Shaping a nanobody against a Bacillales oxidoreductase

The binder covers a mixed surface of this oxidoreductase from Bacillales: a short strand, the loops at either end of it, and several helices that offer both hydrophobic and charged side chains. The binder is a nanobody of 124 residues, numbered sequentially like the target, not by an antibody scheme. All structures and changes in binding described here are computed, and none is measured.

Target sequence: MTDESSMQLAVDTIIEAEGRIDILINNAGYGSYGAIEDVTIEEAKQQFEVNVFGLARLTQLVLPHMREQRSGRIINTSSMGGRLTTYFGAWYHATKYAVEAFSDALRMEVKEFGIDVSVIEPGGIKTDWGFIAADKLADSAKGGAYEESALKTSEGMKKQYSSNMLSNPIVVTKAISKAINSNKPKPRYLIGFAAKPLVFLHAILPTRLFDKIIKSAS

Starting binder sequence: QVQLQESGGGLVQTGGSLRLSCKASGRTFSFFEIAWSRQAPGKQREFVASIIWSGGSTYYSGSVKGRFTVSRDNAKETVYLQMNDLKPEDSAVYYCAAKPLFQLSLKGGPLEYWGRGTQVTVSS

Structure prediction before any mutation:
């Protein structure tokens, strides 16, 4: 069974059982960090397939139902990395920027049909994602120009994700719950460790200064 | 409702093998990520391996890559963790968790489901 036919079956199953679709939560996402030079195009395509195209196709399948109902809520999981980029984050953050652009356009398109679109933008969250991303970063750089920098960054990521500084995953769950249950859901929920300060600094600082701050924190 | 039950743990010698199972019941898993994590006494829980059910895409921590293989059986609604060349540092309680990649219904359950764990002990 293809991913598309499985998505269609999931939608059809809900329609058969409930007669309507009230929510779509797109919570898919994984990251692959690495220098642009080191990440293969195939790995980059995989990130887009999971983070962007799967989300887009499922949205296409539910929209006719929500439009006819004149109601619906779509909650897309992005990242603070959809608002700013970090050293070695090019491909992962590109997919999250795409989710941001997609969600902004969608929100404007579907407002007239009574459909709300919210984007969840987590910062530093204590999850297994950080360890996966760190290992892939180190692996991607073996034997290349970035090997030493990637190992250093990988070790720093593992240390950060092992620490108590990162936010508990429940902050993501609470933001999704607010988007589902609020009478007027926000277009964006920027949450978790460092998210608001870094997005603010990205918006007001000159580019080269922000680059230095992000690079030094890597 | 989704219920996860791990099995297959036990005592094994260094260099040996075990296969853990995570049986999922209560719903179709087409769009779940199933992950194995482990926790040794006095240590933080760490990611081991995961599989996205629908595409079969797999991911491994560096400490187990090449030794462990995650796979699935759609008919039995079960995810397996094949652990080869086991080392004493692999001793831990192994947990499976299921995270839906999307939800289509207000009647959906929690955003993440966890099993109770199974003990793996690797002797010297």
């Amino acid at each position: 069974m293809t991913d598309e036919s499985s998505m269609q079956l999931a939608v059809d199953t809900i329609i058969e059982a409930e007669g309507r679709i009230d929510i779509l939560i797109n919570n898919a996402g994984y990251g692959s960090y690495g220098a642009i030079e080191d990440v293969t195009i195939e790995e980059a395509k995989q990130q887009f397939e999971v983070n962007v195209f799967g989300l887009a196709r499922l949205t296409q399948l539910v929209l006719p139902h929500m439009r006819e109902q004149r109601s619906g809520r779509i909650i897309n999981t992005s990242s603070m990395g959809g608002r700013l980029t970090t050293y070695f984050g090019a491909w992962y953050h590109a997919t999250k920027y795409a989710v941001e652009a997609f969600s902004d356009a969608l929100r404007m398109e579907v407002k007239e049909f009574g459909i709300d679109v919210s984007v969840i933008e987590p910062g530093g969250i204590k999850t297994d994602w950080g360890f996966i991303a760190a290992d892939k970063l180190a692996d991607s750089a073996k034997g290349g120009a970035y090997e030493e920098s990637a190992l250093k960054t990988s070790e720093g990521m593992k240390k950060q994700y092992s620490s108590n500084m990162l936010s508990n995953p429940i902050v993501v769950t609470k933001a999704i719950s607010k988007a589902i249950n609020s009478n007027k859901p926000k277009p964006r929920y920027l949450i978790g460790f460092a998210a608001k300060p870094l997005v603010f600094l990205h918006a007001i600082l000159p580019t080269r200064l922000f680059d230095k701050i992000i690079k030094s924190a890597s | 409702q989704v219920q996860l039950q791990e099995s297959g743990g036990g005592l094994v010698q260094t260099g040996g093998s075990l296969r853990l199972s995570c049986k999922a019941s209560g719903r179709t898993f087409s769009f779940f990520e199933i992950a194995w994590s482990r926790q040794a006494p006095g240590k933080q829980r760490e990611f081991v391996a995961s599989i996205i059910w629908s595409g079969g895409s797999t991911y491994y921590s560096g400490s187990v890559k090449g030794r462990f293989t995650v796979s699935r059986d759609n008919a039995k609604e079960t995810v397996y963790l094949q652990m080869n060349d086991l080392k004493p540092e692999d001793s831990a309680v192994y947990y499976c968790a299921a995270k839906p990649l999307f939800q289509l219904s207000l009647k959906g359950g929690p955003l993440e489901y966890w099993g109770r764990g199974t003990q793996v002990t690797v002797s010297s």

At the start, the binder's CDR3 loop runs along the target's strand, while CDR1, CDR2 and the framework touch the surrounding helices and loops. Each mutant is made from the best design so far, the incumbent, and compared with it.

Could Phe31Ile and Gln103Pro give the binder a tighter hold on the target? No, the predicted hold is far looser. In the incumbent, Phe31 of CDR1 rests on the target's Ser6 and Met7, and Gln103 of CDR3 lies against the target's Ile25, the two hydrogen-bonding through their backbones. The mutant cannot be placed reliably. Proline lacks a backbone NH and may disrupt that pairing, but losing the aromatic ring could also contribute.

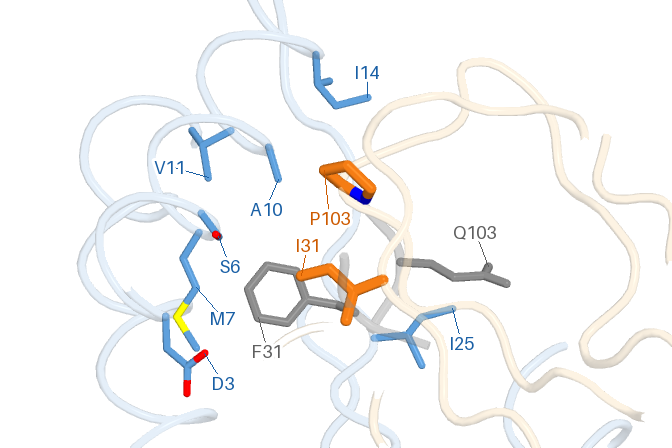
Gln103Pro and Phe31Ile laid onto the incumbent's pose near target Ser6, Met7 and Ile25, with old side chains gray, new ones orange and target residues blue. Here and below, any dashes link polar atoms that lie close in one sampled model; only those that persist from model to model count as bonds in the text.

Should we worry that Leu101Val might wreck binding? No, it is predicted to leave binding about the same, and the incumbent stays. Like leucine, valine at this CDR3 position touches the target's Ala28 and forms backbone hydrogen bonds with Asn27 and Ala28. Those bonds need no particular side chain, which may explain the tolerance. Elsewhere, the binder's Leu111 loses touch with target Ile176.

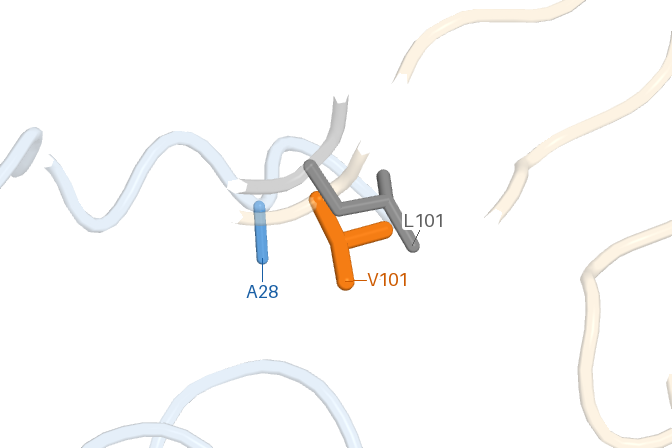
Leu101Val beside target Ala28.

Suppose Lys99Ser and Leu104Asn are introduced together: what happens to binding? Predicted binding decreases, and the pair is dropped. Within CDR3, Lys99 only grazes the target's Asn27, whereas Leu104 sits among the target's Ala10, Val11 and Ile14. A polar amide would seem a poor match for that greasy patch, but with two mutations and no dependable model of the complex, the blame cannot be assigned.

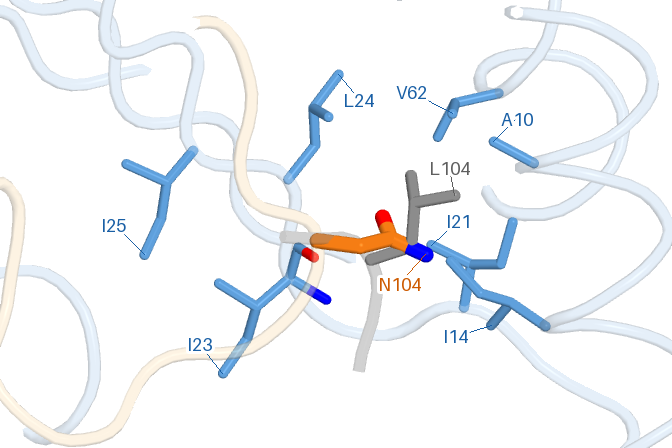
Leu104Asn with target Ala10, Ile14, Ile21 and Leu24 among the residues around it.

What happens to affinity when Ser57Arg is introduced into CDR2? Predicted affinity holds about steady, so serine stays. The serine hydrogen-bonds to the target's Gln46. Arginine instead hydrogen-bonds to Tyr30 and forms a salt bridge with Glu43, but it also brings its positive charge close to the target's Lys136. The attraction and repulsion may roughly cancel.

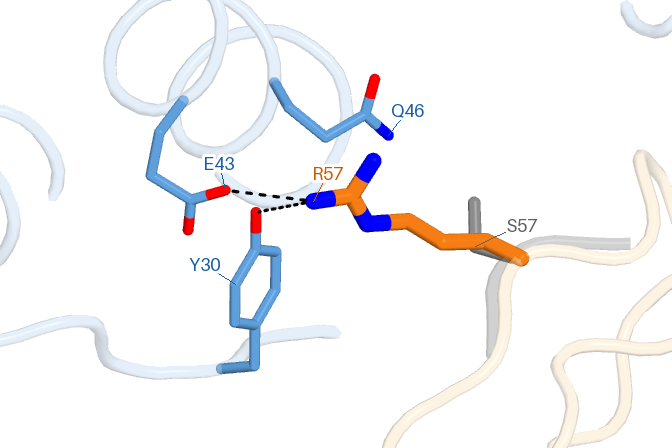
Ser57Arg with target Tyr30, Glu43 and Gln46.

Is the mutant carrying Ser105Phe and Lys107Arg predicted to bind more strongly? No, it appears to bind more weakly and is set aside. Both positions are in CDR3 near the target's Glu18, which accepts a hydrogen bond from Ser105 and is just brushed by Lys107. No trustworthy pose emerges for the mutant. Phenylalanine cannot make the serine's bond and may be too bulky here, although the arginine's part is unknown.

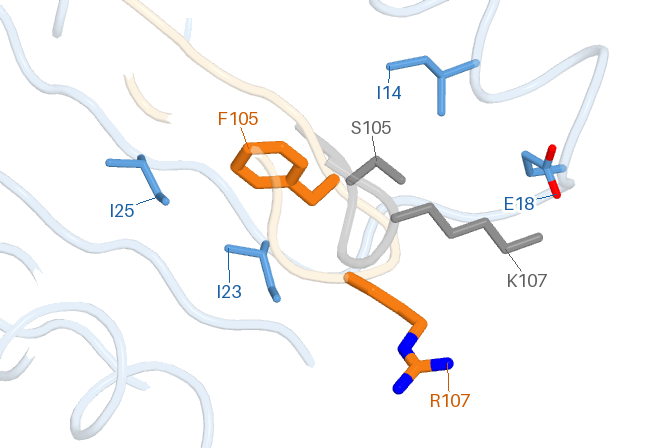
Ser105Phe and Lys107Arg near target Ile14, Glu18, Ile23 and Ile25.

Would Phe102Thr make the binder better? Probably not; its predicted binding is far worse, and phenylalanine is retained. This CDR3 ring nestles against the target's Ala10 and Leu58. The mutant's position on the target is uncertain, but this single change suggests that the ring is an anchor, filling hydrophobic space that a short, partly polar threonine cannot.

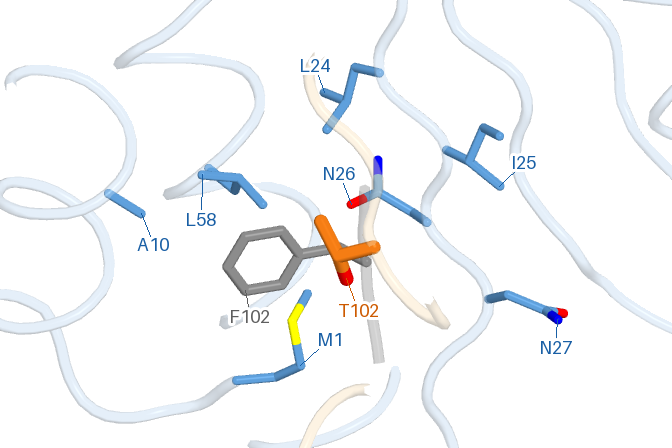
Phe102Thr near target Ala10, Leu24, Ile25 and Leu58.

Could Lys99Gly tighten the binder's hold? No, the predicted hold is looser, so the incumbent stands. Lys99 makes only glancing contact with target Asn27, and the mutant has no reliable pose, so contacts do not explain the loss. The lysine may help shape CDR3. That would also fit the earlier result with Lys99Ser, and it cautions against blaming that loss on Leu104Asn alone.

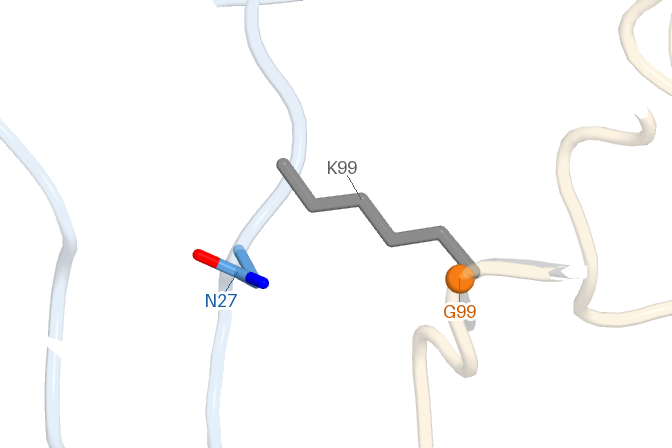
Lys99Gly laid onto the incumbent's pose beside target Asn27.

Is there reason to fear that Leu104Ile will spoil binding? No, it is predicted to enhance it, and this mutant becomes the incumbent. Leucine touches the target's Ala10, Val11 and Ile14; isoleucine keeps Val11 and reaches Ile21 and Leu58 instead of the other two. Elsewhere, the binder's Trp53 gains contact with target Asp3 and Met7, and Ser105 gains a backbone hydrogen bond to target Asp22, while Leu106 leaves target Ile23. Isoleucine branches close to its backbone and favors extended conformations, so it may suit both the hydrophobic patch and the pairing with the strand.

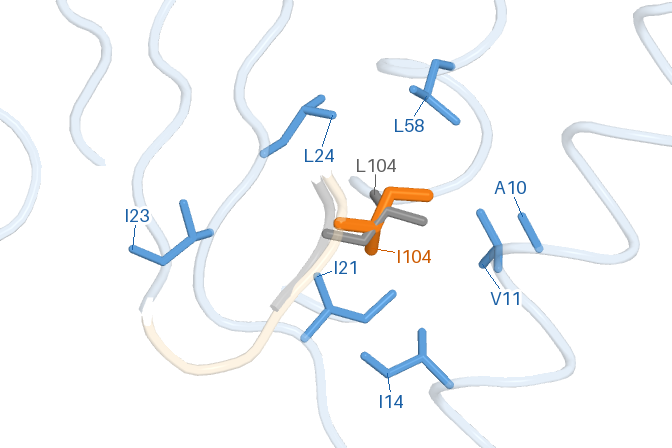
Leu104Ile among target Ala10, Val11, Ile14, Ile21 and Leu58.

If Ser105Gly and Gly108Met are introduced, what happens to binding? Predicted binding increases, and both are carried forward. Glycine keeps the backbone hydrogen bonds that Ser105 makes with target Asp22 and Ile23. Farther along CDR3, Gly108 scarcely reaches the target's Ile23 and Ile180, whereas methionine spreads across Ile25, Thr173, Ile176, Ser177 and Ile180. The binder gives up a hydrogen bond from Tyr59 to target Tyr30 and a contact from Ile104 to target Val11. A flexible hydrophobic side chain plausibly suits the space between strand and helix, though this pair alone cannot apportion the gain.

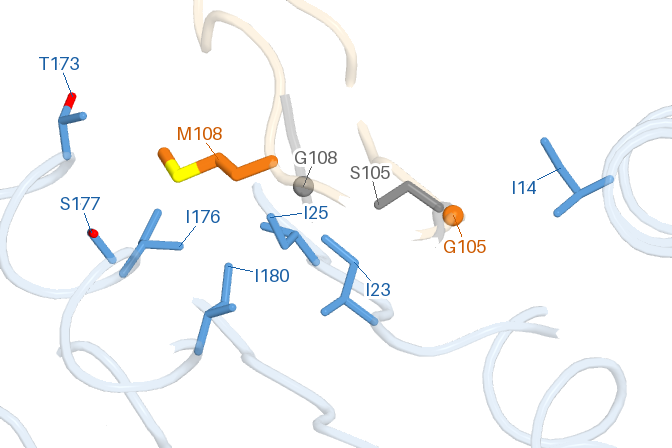
Gly108Met and Ser105Gly with target Ile23, Ile25, Thr173, Ile176 and Ile180.

How does affinity respond to Gly55Ile and Tyr59Ser in CDR2? Predicted affinity rises, giving a new incumbent with both mutations. Gly55 has no lasting contact, while isoleucine settles against the target's Gln46 and Val50. Tyr59 lies on target Ile132, Asp135 and Lys136 and hydrogen-bonds to Asp135 and the backbone of Lys136; serine retains only the Ile132 contact. The binder's Ser57 gains a hydrogen bond to target Tyr30, and Ile104 trades target Ile21 for Val11 and Ile14. The gain could come from new hydrophobic packing, from a smaller residue letting CDR2 settle, or from both.

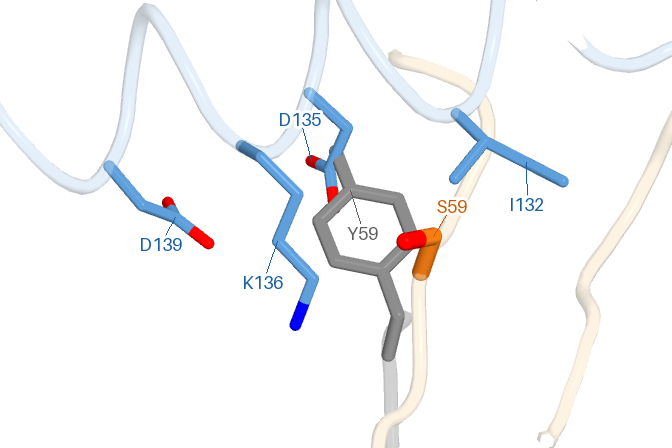
Tyr59Ser with target Ile132, Asp135, Lys136 and Asp139.

Is the mutant with Gly105Leu and Leu106Lys predicted to bind more strongly? No, it appears to bind far more weakly, and neither mutation is kept. Leu105 preserves glycine's backbone bond to target Ile23 but loses the one to Asp22. Leu106 leans on the target's Glu18 and Arg20; lysine still touches Arg20 and forms a salt bridge with Glu18. The neighbors shift too: binder Ile104 exchanges target Leu24 for Ile21, and Met108 exchanges Ile25 for Ser177. As with phenylalanine earlier, bulk at 105 may disturb the loop's fit, but neither mutant tests it alone.

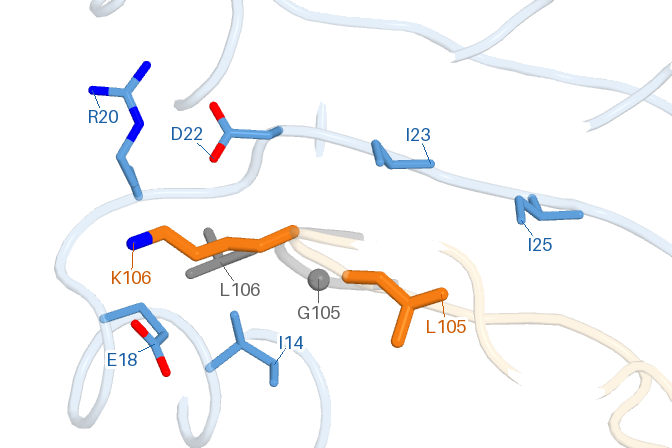
Leu106Lys and Gly105Leu near target Glu18, Arg20, Asp22 and Ile23.

Would Ile52Val and Gln103Leu improve the binder? Probably not; predicted binding is worse, and the incumbent remains. Valine in CDR2 still touches target Tyr30, and leucine keeps both the packing and the backbone pairing with target Ile25. The binder's Pro100 even gains a backbone hydrogen bond to target Asn27, and Met108 reaches Ser177. These contacts do not account for the decline, and either mutation could be responsible.

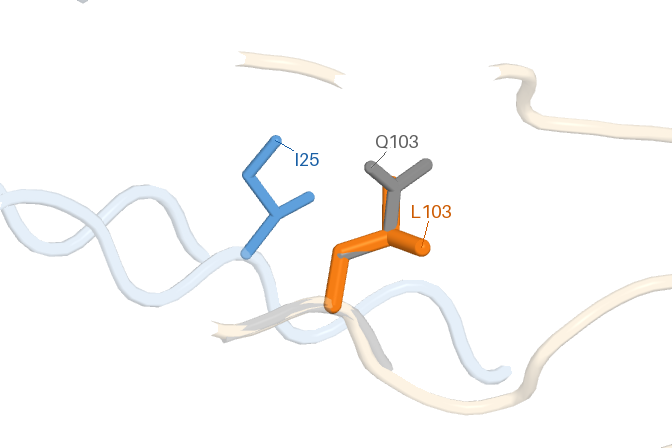
Gln103Leu beside target Ile25.

Could Leu106Arg give a tighter hold? No, the predicted hold stays similar, so leucine is kept. Arginine retains the contacts with target Glu18 and Arg20 and adds a salt bridge to Asp22, perhaps offset by repulsion from Arg20. The binder's Phe31 also picks up target Asp3. Since a positive charge is tolerated here, Gly105Leu becomes the likelier culprit in the earlier pair, although lysine and arginine need not behave alike.

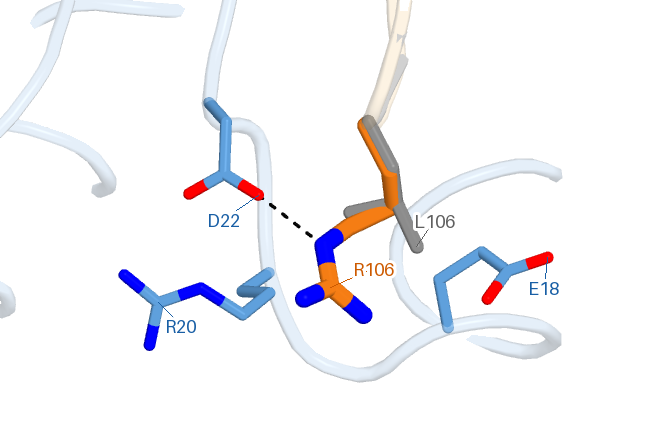
Leu106Arg with target Glu18, Arg20 and Asp22.

Should we worry that Met108Gly might wreck binding? Yes, binding is predicted to worsen greatly, and methionine stays. Its contacts with target Ile25, Thr173, Ile176 and Ile180 dwindle to a faint touch on Ile25 and Ile180. In CDR2, Ile52 gains target Val50 and Ser59 loses Ile132. This reversal isolates position 108 and shows that the incumbent's predicted binding depends heavily on methionine, presumably because it covers that hydrophobic surface.

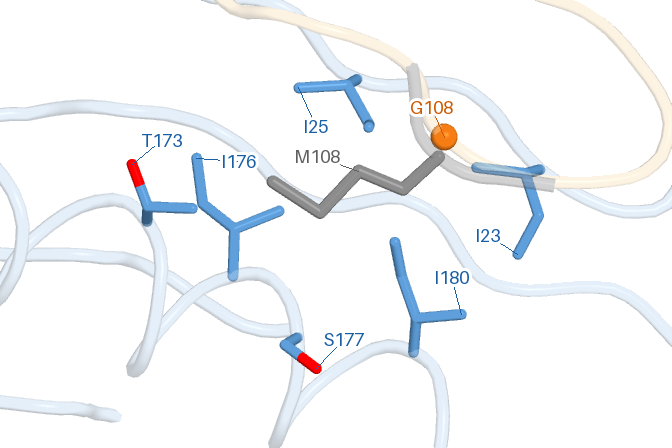
Met108Gly near target Ile25, Thr173, Ile176 and Ile180.

The best design overall carries Gly55Ile, Tyr59Ser, Leu104Ile, Ser105Gly and Gly108Met. It is predicted to bind far better than the starting design, with a confidently modelled interface.

Final binder sequence: QVQLQESGGGLVQTGGSLRLSCKASGRTFSFFEIAWSRQAPGKQREFVASIIWSIGSTSYSGSVKGRFTVSRDNAKETVYLQMNDLKPEDSAVYYCAAKPLFQIGLKMGPLEYWGRGTQVTVSS

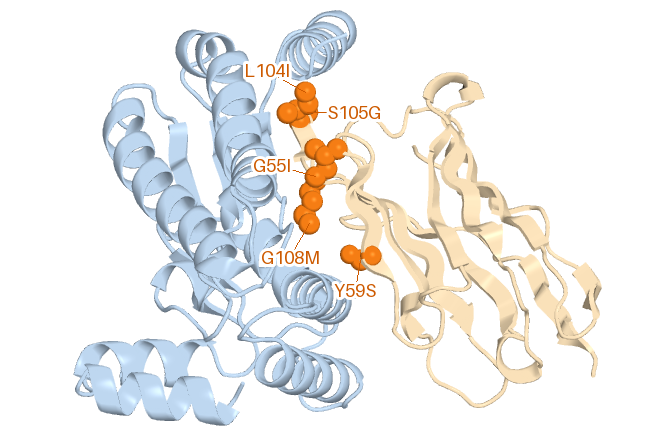
The final complex, with the target pale blue, the binder pale orange and the side chains that differ from the start shown as orange spheres.

For this target, the predictions favor a CDR3 that pairs its backbone with the target's Asp22 to Ala28 stretch through binder positions 101, 103 and 105, with hydrophobic side chains filling in around it. These are an aromatic ring at 102 against target Leu58, isoleucine at 104 against Ala10, Val11, Ile14 and Leu24, and methionine at 108 between Ile25 and the helix bearing Ile176 and Ile180. They also favor a small residue at 105, keeping Lys99, and Ile55 with Ser59 as a pair in CDR2. Around this core, binder Phe31 covers target Ser6 and Met7, framework Phe47 covers Asp128, Phe131 and Ile132, and Lys65 forms salt bridges with Asp135 and Asp139, though none of these is tested alone.

The predictions argue against shrinking 102 or 108 and, less certainly because the mutations come in pairs, against bulk at 105, a polar residue at 104, or replacing Gln103 or Ile52. Valine is tolerated at 101 and arginine at 57 or 106, but those added salt bridges, each near a like charge on the target, bring no clear predicted gain.